# Minibinder against a *Bradyrhizobium* acyl-CoA thioesterase

The target was an acyl-CoA thioesterase, or one domain of it, from *Bradyrhizobium*; the binder was a 93-residue minibinder.

Target sequence: MDQEVRDRIADCSFRIYHRDIDMRGLVHTGTYVAYFESAANDMLRRSGVLGFFKPQPGAFAWVVRRVELTFHRPLAIDDLLHVSVTVARVGKSSLLFDGRIDRDGDALGDDPSVSASIVWVYVDASAQGAAPIPDEARAALLPLASTG

Starting binder sequence: RKVKARVYRADNPKPEDDDNGALINVDVDVDEDGVKTVTVDVDVDSLLKHPDLAANNVYNIEEILYPVDQVDEDGKYSFPLGGGEPVADLEIQ

Co-folded model of the target and the binder:
């Protein structure tokens, strides 16, 4: 996949600014969590399903259960990052996302600079625990996992 | 080198068992090629007992990861959750 195609399918892009780095010139690890959340929201919006994730009356919500970030290559100030997220699996109460960050200008076929595995869990706050994903939301999400 | 962080409830920091009472567990692993993996696990059942923390779950994760790249020479670091006593530990291995 050439660079123009990669740019078109990235869910969002971020430039690394001075405010994003520590005294060693490295991006704060937690900043990447925000990048992947932004990308997930943009992917869900583009897919027409973001409405299932907005706060609802009756105390149902989605919470982050797990984030795994793997840093394959260093990133530096002024790098332009292309962030992509896909739905990897729809469980009973959970969504598994795969994510990647590609640095603008890297060769096609390279490993991503950062890869991610992210789990969101659907919860019923009144029952104080995980709840099954509503049937309508599940039906809308399943096709996203099959298209990769 | 491995680095571990555990985040506990402000009202029950550092229970007798390191795994007991933790709301968020952070593990940092660096393999022999220098590839770093950071894993955050959230105890959702315990988190939901603290609605303000659950409502800001992503922000709380971002904040606790901010210091993970900095570890003092004793391998200890602490930061607050919910305005109580600091509840995070970092372990260097």
């Amino acid at each position: 996949m050439d660079q123009e195609v990669r740019d078109r399918i990235a869910d969002c892009s971020f430039r690394i600014y001075h405010r994003d780095i520590d005294m060693r010139g490295l991006v704060h690890t937690g900043t990447y969590v925000a990048y992947f959340e932004s990308a997930a929201n943009d992917m869900l919006r583009r897919s027409g399903v973001l409405g299932f994730f907005k706060p609802q009356p009756g105390a149902f919500a989605w919470v982050v259960r797990r984030v795994e970030l793997t840093f394959h290559r260093p990133l530096a100030i002024d790098d332009l990052l292309h962030v992509s997220v896909t739905v990897a699996r729809v469980g009973k109460s959970s969504l598994l996302f795969d994510g990647r960050i590609d640095r603008d200008g890297d060769a096609l076929g390279d490993d991503p600079s950062v890869s991610a595995s992210i789990v969101w869990v659907y919860v019923d706050a009144s029952a104080q625990g995980a709840a099954p994903i509503p049937d309508e939301a599940r039906a809308a999400l399943l096709p996203l996992a099959s298209t990769g | 080198r491995k680095v571990k962080a555990r985040v506990y409830r402000a009202d029950n920091p550092k229970p007798e068992d390191d795994d007991n009472g933790a709301l968020i567990n952070v593990d940092v692993d660096v393999d022999e090629d220098g590839v770093k993996t950071v894993t955050v696990d959230v105890d959702v059942d315990s988190l939901l007992k603290h609605p303000d923390l659950a409502a800001n779950n992503v922000y709380n994760i971002e904040e606790i990861l901010y210091p993970v790249d900095q570890v003092d020479e004793d391998g200890k670091y602490s930061f607050p959750l919910g305005g109580g006593e600091p509840v995070a530990d970092l372990e260097i291995q």

Structures and outcomes alike were computed, not measured: each effect came from comparing how a structure prediction model rated the interfaces. Whether any of these designs really binds is unknown.

## The site

The binder's strand 3 ran along a target strand, Val63 to Phe71, with backbone hydrogen bonds from binder Lys36, Val38, Val40 and Val42. Binder helix 3 lay over the target helix containing Thr29, Gly30, Val33 and Glu37. Binder helix 1 reached the target's loops near Val123 and Gly129.

## Strand 3 and its pairing with the target strand

The first candidate carried K36L+V40E+Y66F. In the starting design, Lys36 packed against target Phe71 and shared a backbone hydrogen bond with it, Val40 paired through its backbone with target Val67, and Tyr66, on helix 3, lay against target His28. The variant's predicted grip on the target was far looser than before, so the start remained the best design so far. The model gave no reliable placement for the new side chains. Glu40 put a charge where a small hydrophobic side chain had been, which may have hurt, but the three mutations were not separated.

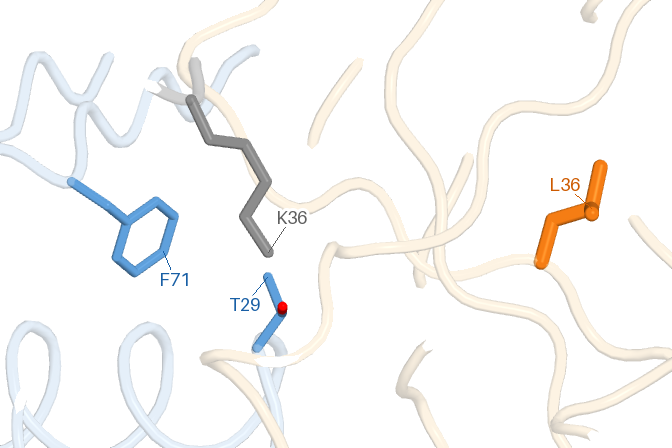
K36L beside target Thr29 and Phe71, with the old side chain gray, the new one orange and the target blue, the variant laid onto the earlier design's pose. These views use one predicted model apiece and draw its polar contacts as dashes; a bond that most other predictions lack is treated as absent in the text.

The next candidate was V38K. Val38 packed on target Thr29 and Phe71 and paired through its backbone with Leu69. Note: V38K was expected to weaken the complex with the target severely, and it was not kept. Again no trustworthy pose emerged. A likely reason is that a long, charged lysine suited this partly hydrophobic spot poorly.

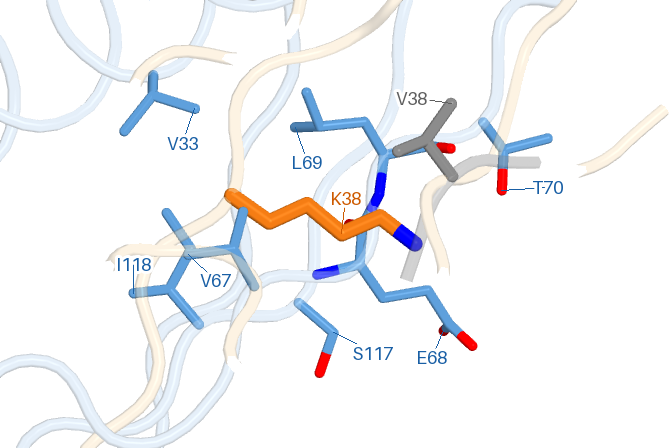
V38K near target Val33, Val67, Glu68, Leu69, Thr70, Ser117 and Ile118, laid onto the earlier design's pose.

D41A followed. Asp41 formed salt bridges with target Arg65 and Arg66 and packed on Arg66. Against the target, the D41A form was predicted to perform about on a par with the running best, and was not carried forward. Ala41 made only slight contact with the two arginines. The salt bridges probably added little net benefit, perhaps because burying charge has its own cost.

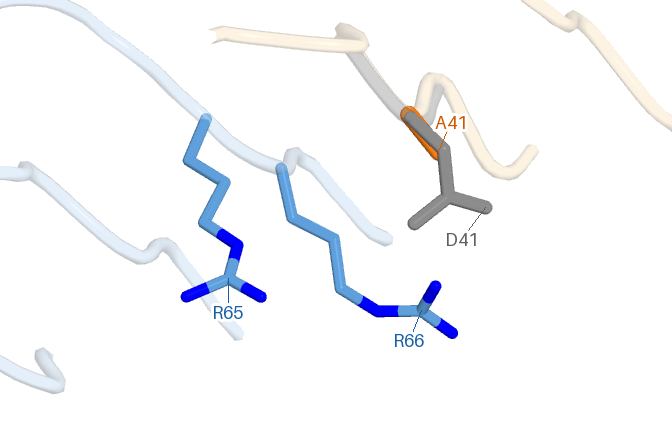
D41A beside target Arg65 and Arg66.

## Strand 3 with the binder's outer positions

This candidate combined T39V+A55K+P86Y. Thr39, on strand 3, only grazed target Arg66, Val67 and Glu68; Ala55 on helix 2 and Pro86 on strand 5 had no steady target contact. The triple variant's predicted grip was tighter than before, making it the best design so far. Val39 now packed on Glu68, while Lys55 and Tyr86 still had no lasting contact and binder Thr37 lost its hydrogen bond to target Thr70. Valine's more hydrophobic side chain may have helped, but the gain belongs to the set.

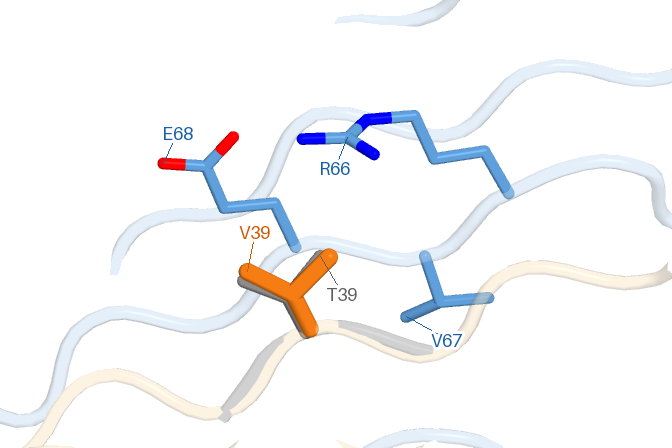
T39V beside target Arg66, Val67 and Glu68.

V38E returned to the valine that packed on target Thr29 and Phe71 and paired with Leu69. Note: V38E was expected to weaken the complex with the target greatly, so the triple variant stayed in place. The model offered no dependable pose for Glu38. As lysine had fared equally badly here, the presence of charge, rather than its sign, was the likelier problem.

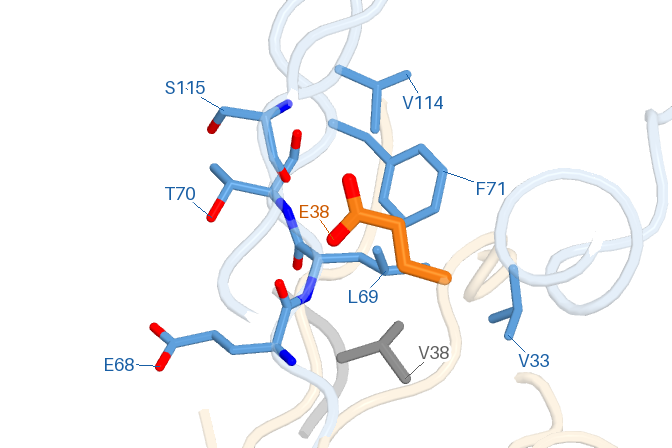
V38E near target Val33, Glu68, Leu69, Thr70, Phe71, Val114 and Ser115, laid onto the earlier design's pose.

The next candidate, K36L+V42M+D69E, touched both strand 3 and helix 3. Lys36 packed on and paired with target Phe71, Val42 packed on and paired with Arg65, and Asp69 hydrogen-bonded to Thr29 and, through its own backbone, to Arg24. Against the target, this form was predicted to perform about on a par with the best design so far, which was retained. Leu36 kept the Phe71 contacts and Met42 kept its backbone bonds while packing on Val64. Glu69 lost its listed bonds and sat near target Asp22, a like charge. Gains and losses may have offset each other, but the mutations could not be judged singly.

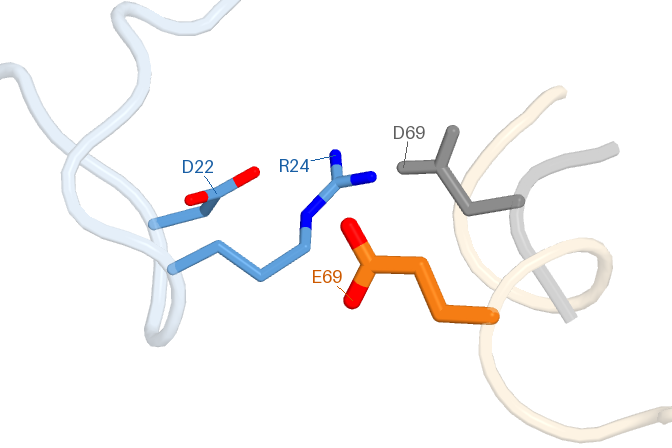
D69E near target Asp22 and Arg24, with the old binder laid onto the new pose.

## Helix 3 over the target helix

Y66K changed the tyrosine that lay against target His28. The Y66K variant's predicted grip on the target was tighter than before, and it became the best design so far. Lys66 made no steady target contact, so the contacts do not explain the gain; they show only that the tyrosine's packing was not needed.

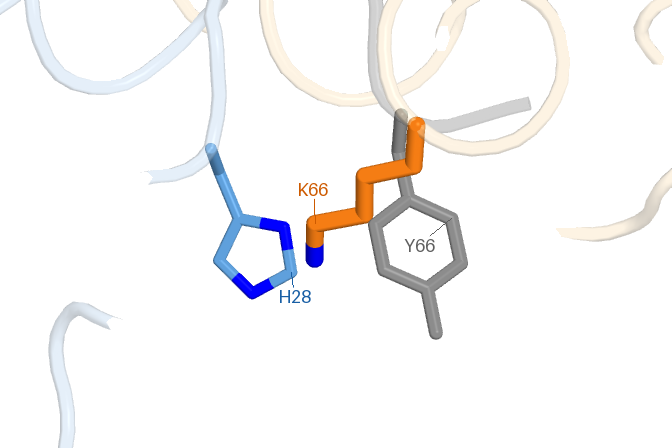
Y66K beside target His28.

D69Q came next. Asp69's side chain hydrogen-bonded to target Thr29, including its backbone. Note: D69Q was expected to leave the complex with the target about unchanged, and Asp69 was kept. Gln69 bonded to target Asp22 and Thr29 and to the backbones of Val27 and Thr29. Elsewhere, binder Asp41 lost its salt bridge with Arg65, Val42 lost a backbone bond to Arg65, and Leu48 lost packing on Ala127. These losses may have offset the new bonds.

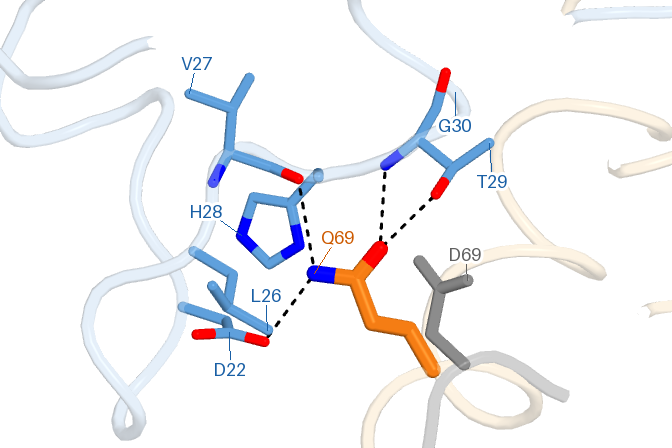
D69Q near target Asp22, Leu26, Val27, His28, Thr29 and Gly30.

E62Q swapped a charged side chain that packed on target Gly30 for a neutral one of similar size. Against the target, the E62Q form was predicted to perform better than the running best, and it was carried forward. Gln62 still packed on Gly30; binder Val58 gained packing on Ala34, while Leu48 lost Ala127. Removing a negative charge with no listed positive partner may have helped.

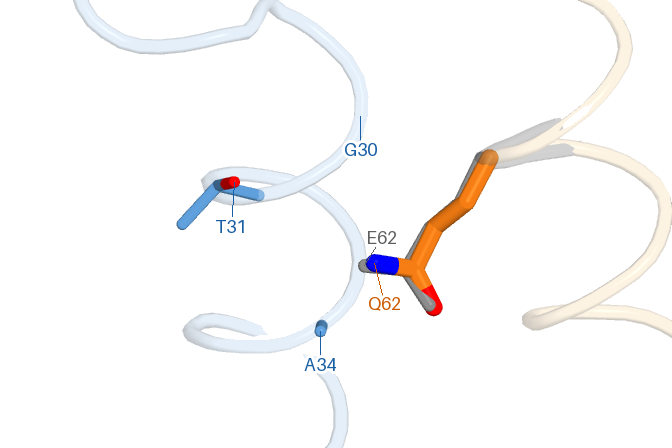
E62Q near target Gly30, Thr31 and Ala34.

## Strand 3 and helix 3 together

V39T+Q62E+K66Y put the starting residues back at three positions. Val39 packed on target Glu68, Gln62 packed on Gly30, and Lys66 had no steady contact. This variant's predicted grip was far looser than before, and the best design so far was unchanged. Thr39 only skimmed the target strand, Glu62 still packed on Gly30, and Tyr66 regained His28. Binder Leu47 and Val58 lost packing on Val63 and Ala34, despite new contacts from Asn57 and Asp69. The drop agreed with the earlier gains at these positions, though the individual shares remained unknown.

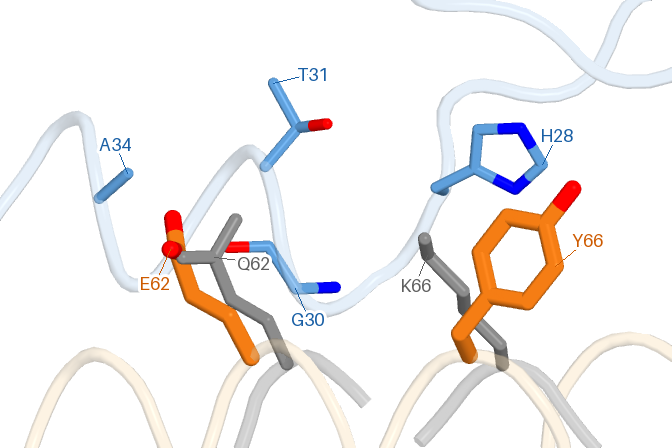
Q62E and K66Y near target His28, Gly30, Thr31 and Ala34.

K36Q+V42L+I61S followed. Lys36 hydrogen-bonded to target Thr29 and packed on Phe71, Val42 packed on Arg65, and Ile61, on helix 3, packed on Val33 and Val64. Note: this combination was expected to weaken the complex with the target severely, and it was dropped. Gln36 lost the Thr29 bond, Leu42 gained packing on Val64, and Ser61 scarcely met Val33. Binder Lys55 and Val58 also lost contacts. A small, polar serine facing two valines was a plausible cause, but not an isolated one.

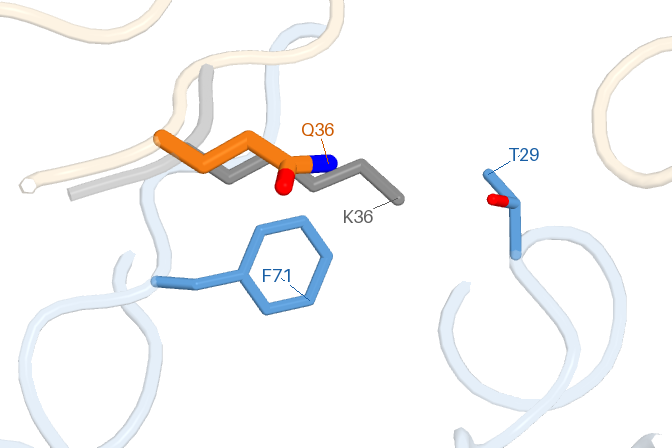
K36Q beside target Thr29 and Phe71.

## Helix 1 and the edges of the site

V44Y replaced a helix 1 valine that packed on target Val63 and Arg65. Against the target, the V44Y form was predicted to perform worse than the best design so far, which stood. Tyr44 packed on Arg65, Val121 and Ala130 and bonded to the backbone of Ala130, but lost Val63. More contacts did not mean a better prediction; the tyrosine's bulk may have suited the site poorly.

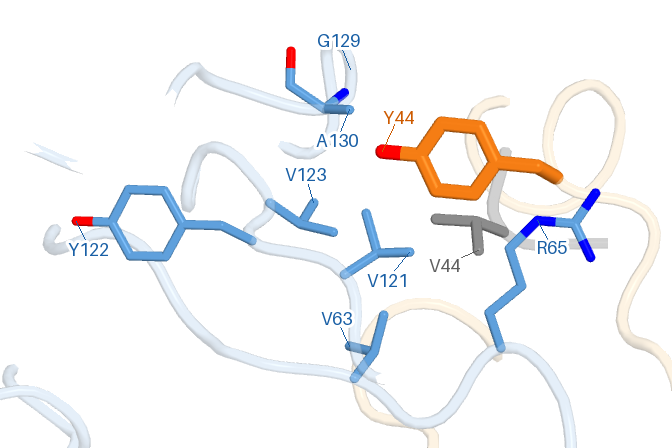
V44Y near target Val63, Arg65, Val121, Tyr122, Val123, Gly129 and Ala130.

T37R altered a strand 3 threonine that packed on target Glu68. The variant's predicted grip was about as tight as before, so Thr37 stayed. Arg37 formed a salt bridge with Glu68 but sat close to Arg66, while binder Leu48, Ala54 and Lys55 lost packing on Phe60. Attraction to one charge may have been offset by repulsion from the other.

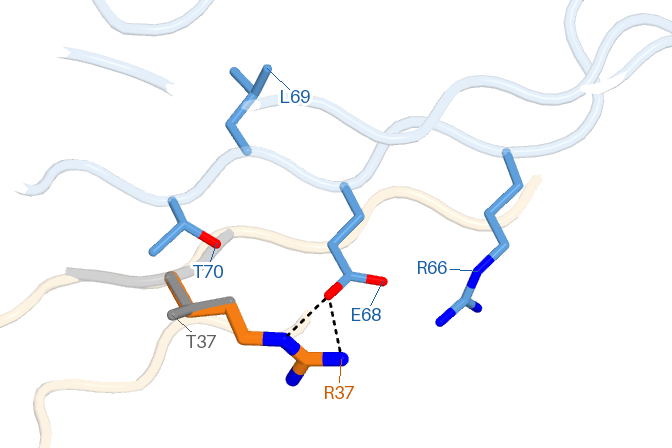
T37R near target Arg66, Glu68, Leu69 and Thr70.

L48Q changed a helix 1 leucine that packed on target Phe60, Val123 and Gly129. Note: L48Q was expected to weaken the complex with the target, and Leu48 was retained. Gln48 packed on Gln128 and Gly129 instead, and binder Leu47 and Val58 lost packing on Val63 and Ala34. A polar amide was probably a poorer match for Phe60 and Val123.

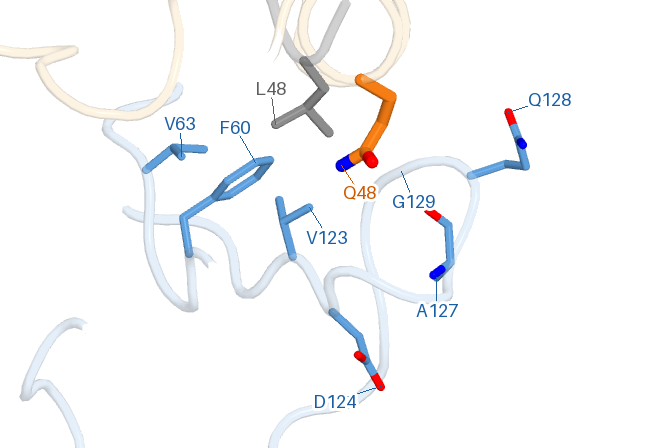
L48Q near target Phe60, Val63, Val123, Asp124, Ala127, Gln128 and Gly129.

L65Y altered a helix 3 leucine that packed on target Thr29 and Gly30. Against the target, the L65Y form was predicted to perform worse than the running best, and it was not adopted. Tyr65 kept both contacts, and binder Thr37 and Val39 gained some, while Val58 lost Ala34. The contacts do not clearly explain the drop, though the larger ring may have fitted less well.

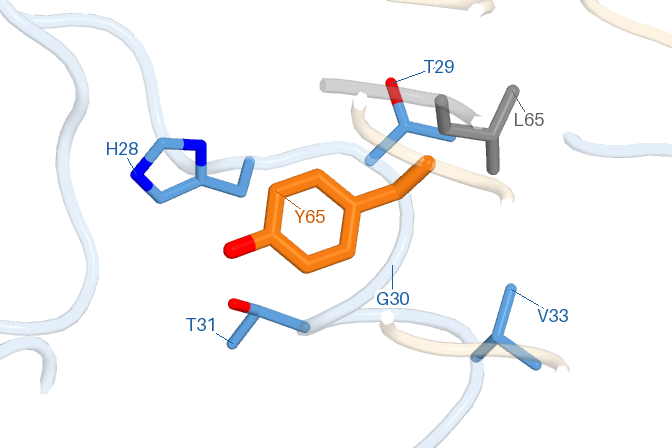
L65Y near target His28, Thr29, Gly30, Thr31 and Val33.

## The resulting design

The overall best was the E62Q candidate, which carried T39V+A55K+E62Q+Y66K+P86Y relative to the start. It was predicted to bind far better than the starting design, with a confidently modelled interface.

Final binder sequence: RKVKARVYRADNPKPEDDDNGALINVDVDVDEDGVKTVVVDVDVDSLLKHPDLAKNNVYNIQEILKPVDQVDEDGKYSFPLGGGEYVADLEIQ

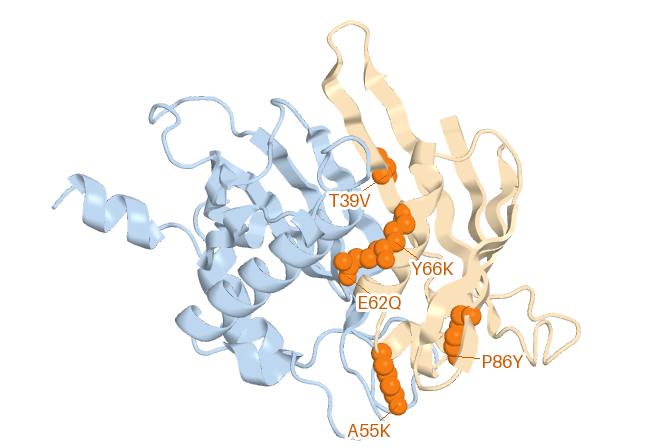
The whole final complex, with the target pale blue, the binder pale orange and the side chains that differ from the start shown as orange spheres.

## What this target wants from a binder

The predictions favor a strand that pairs with target Val63 to Phe71, flanked by helices with hydrophobic contact faces. Position 38 needs an uncharged side chain, with valine the one that worked; both charges were predicted to be very damaging. Valine at 39 looks favorable, but was tested only in combinations. At 36, lysine and leucine both seem workable, while the effect of glutamine is unresolved.

On helix 3, the predictions favor glutamine over glutamate at 62, lysine over tyrosine at 66, and leucine over tyrosine at 65. Ile61 probably matters for covering Val33 and Val64. Position 69 tolerates aspartate or glutamine. On helix 1, Val44 and Leu48 are best kept: a bulky tyrosine at 44 and a polar glutamine at 48 both fared worse.

Added polar or charged contacts deserve caution. Losing the salt bridges at 41, or gaining one at 37, changed little. The main things to avoid are charge at 38, polar replacements facing hydrophobic target residues, and the assumption that more contacts mean a stronger complex.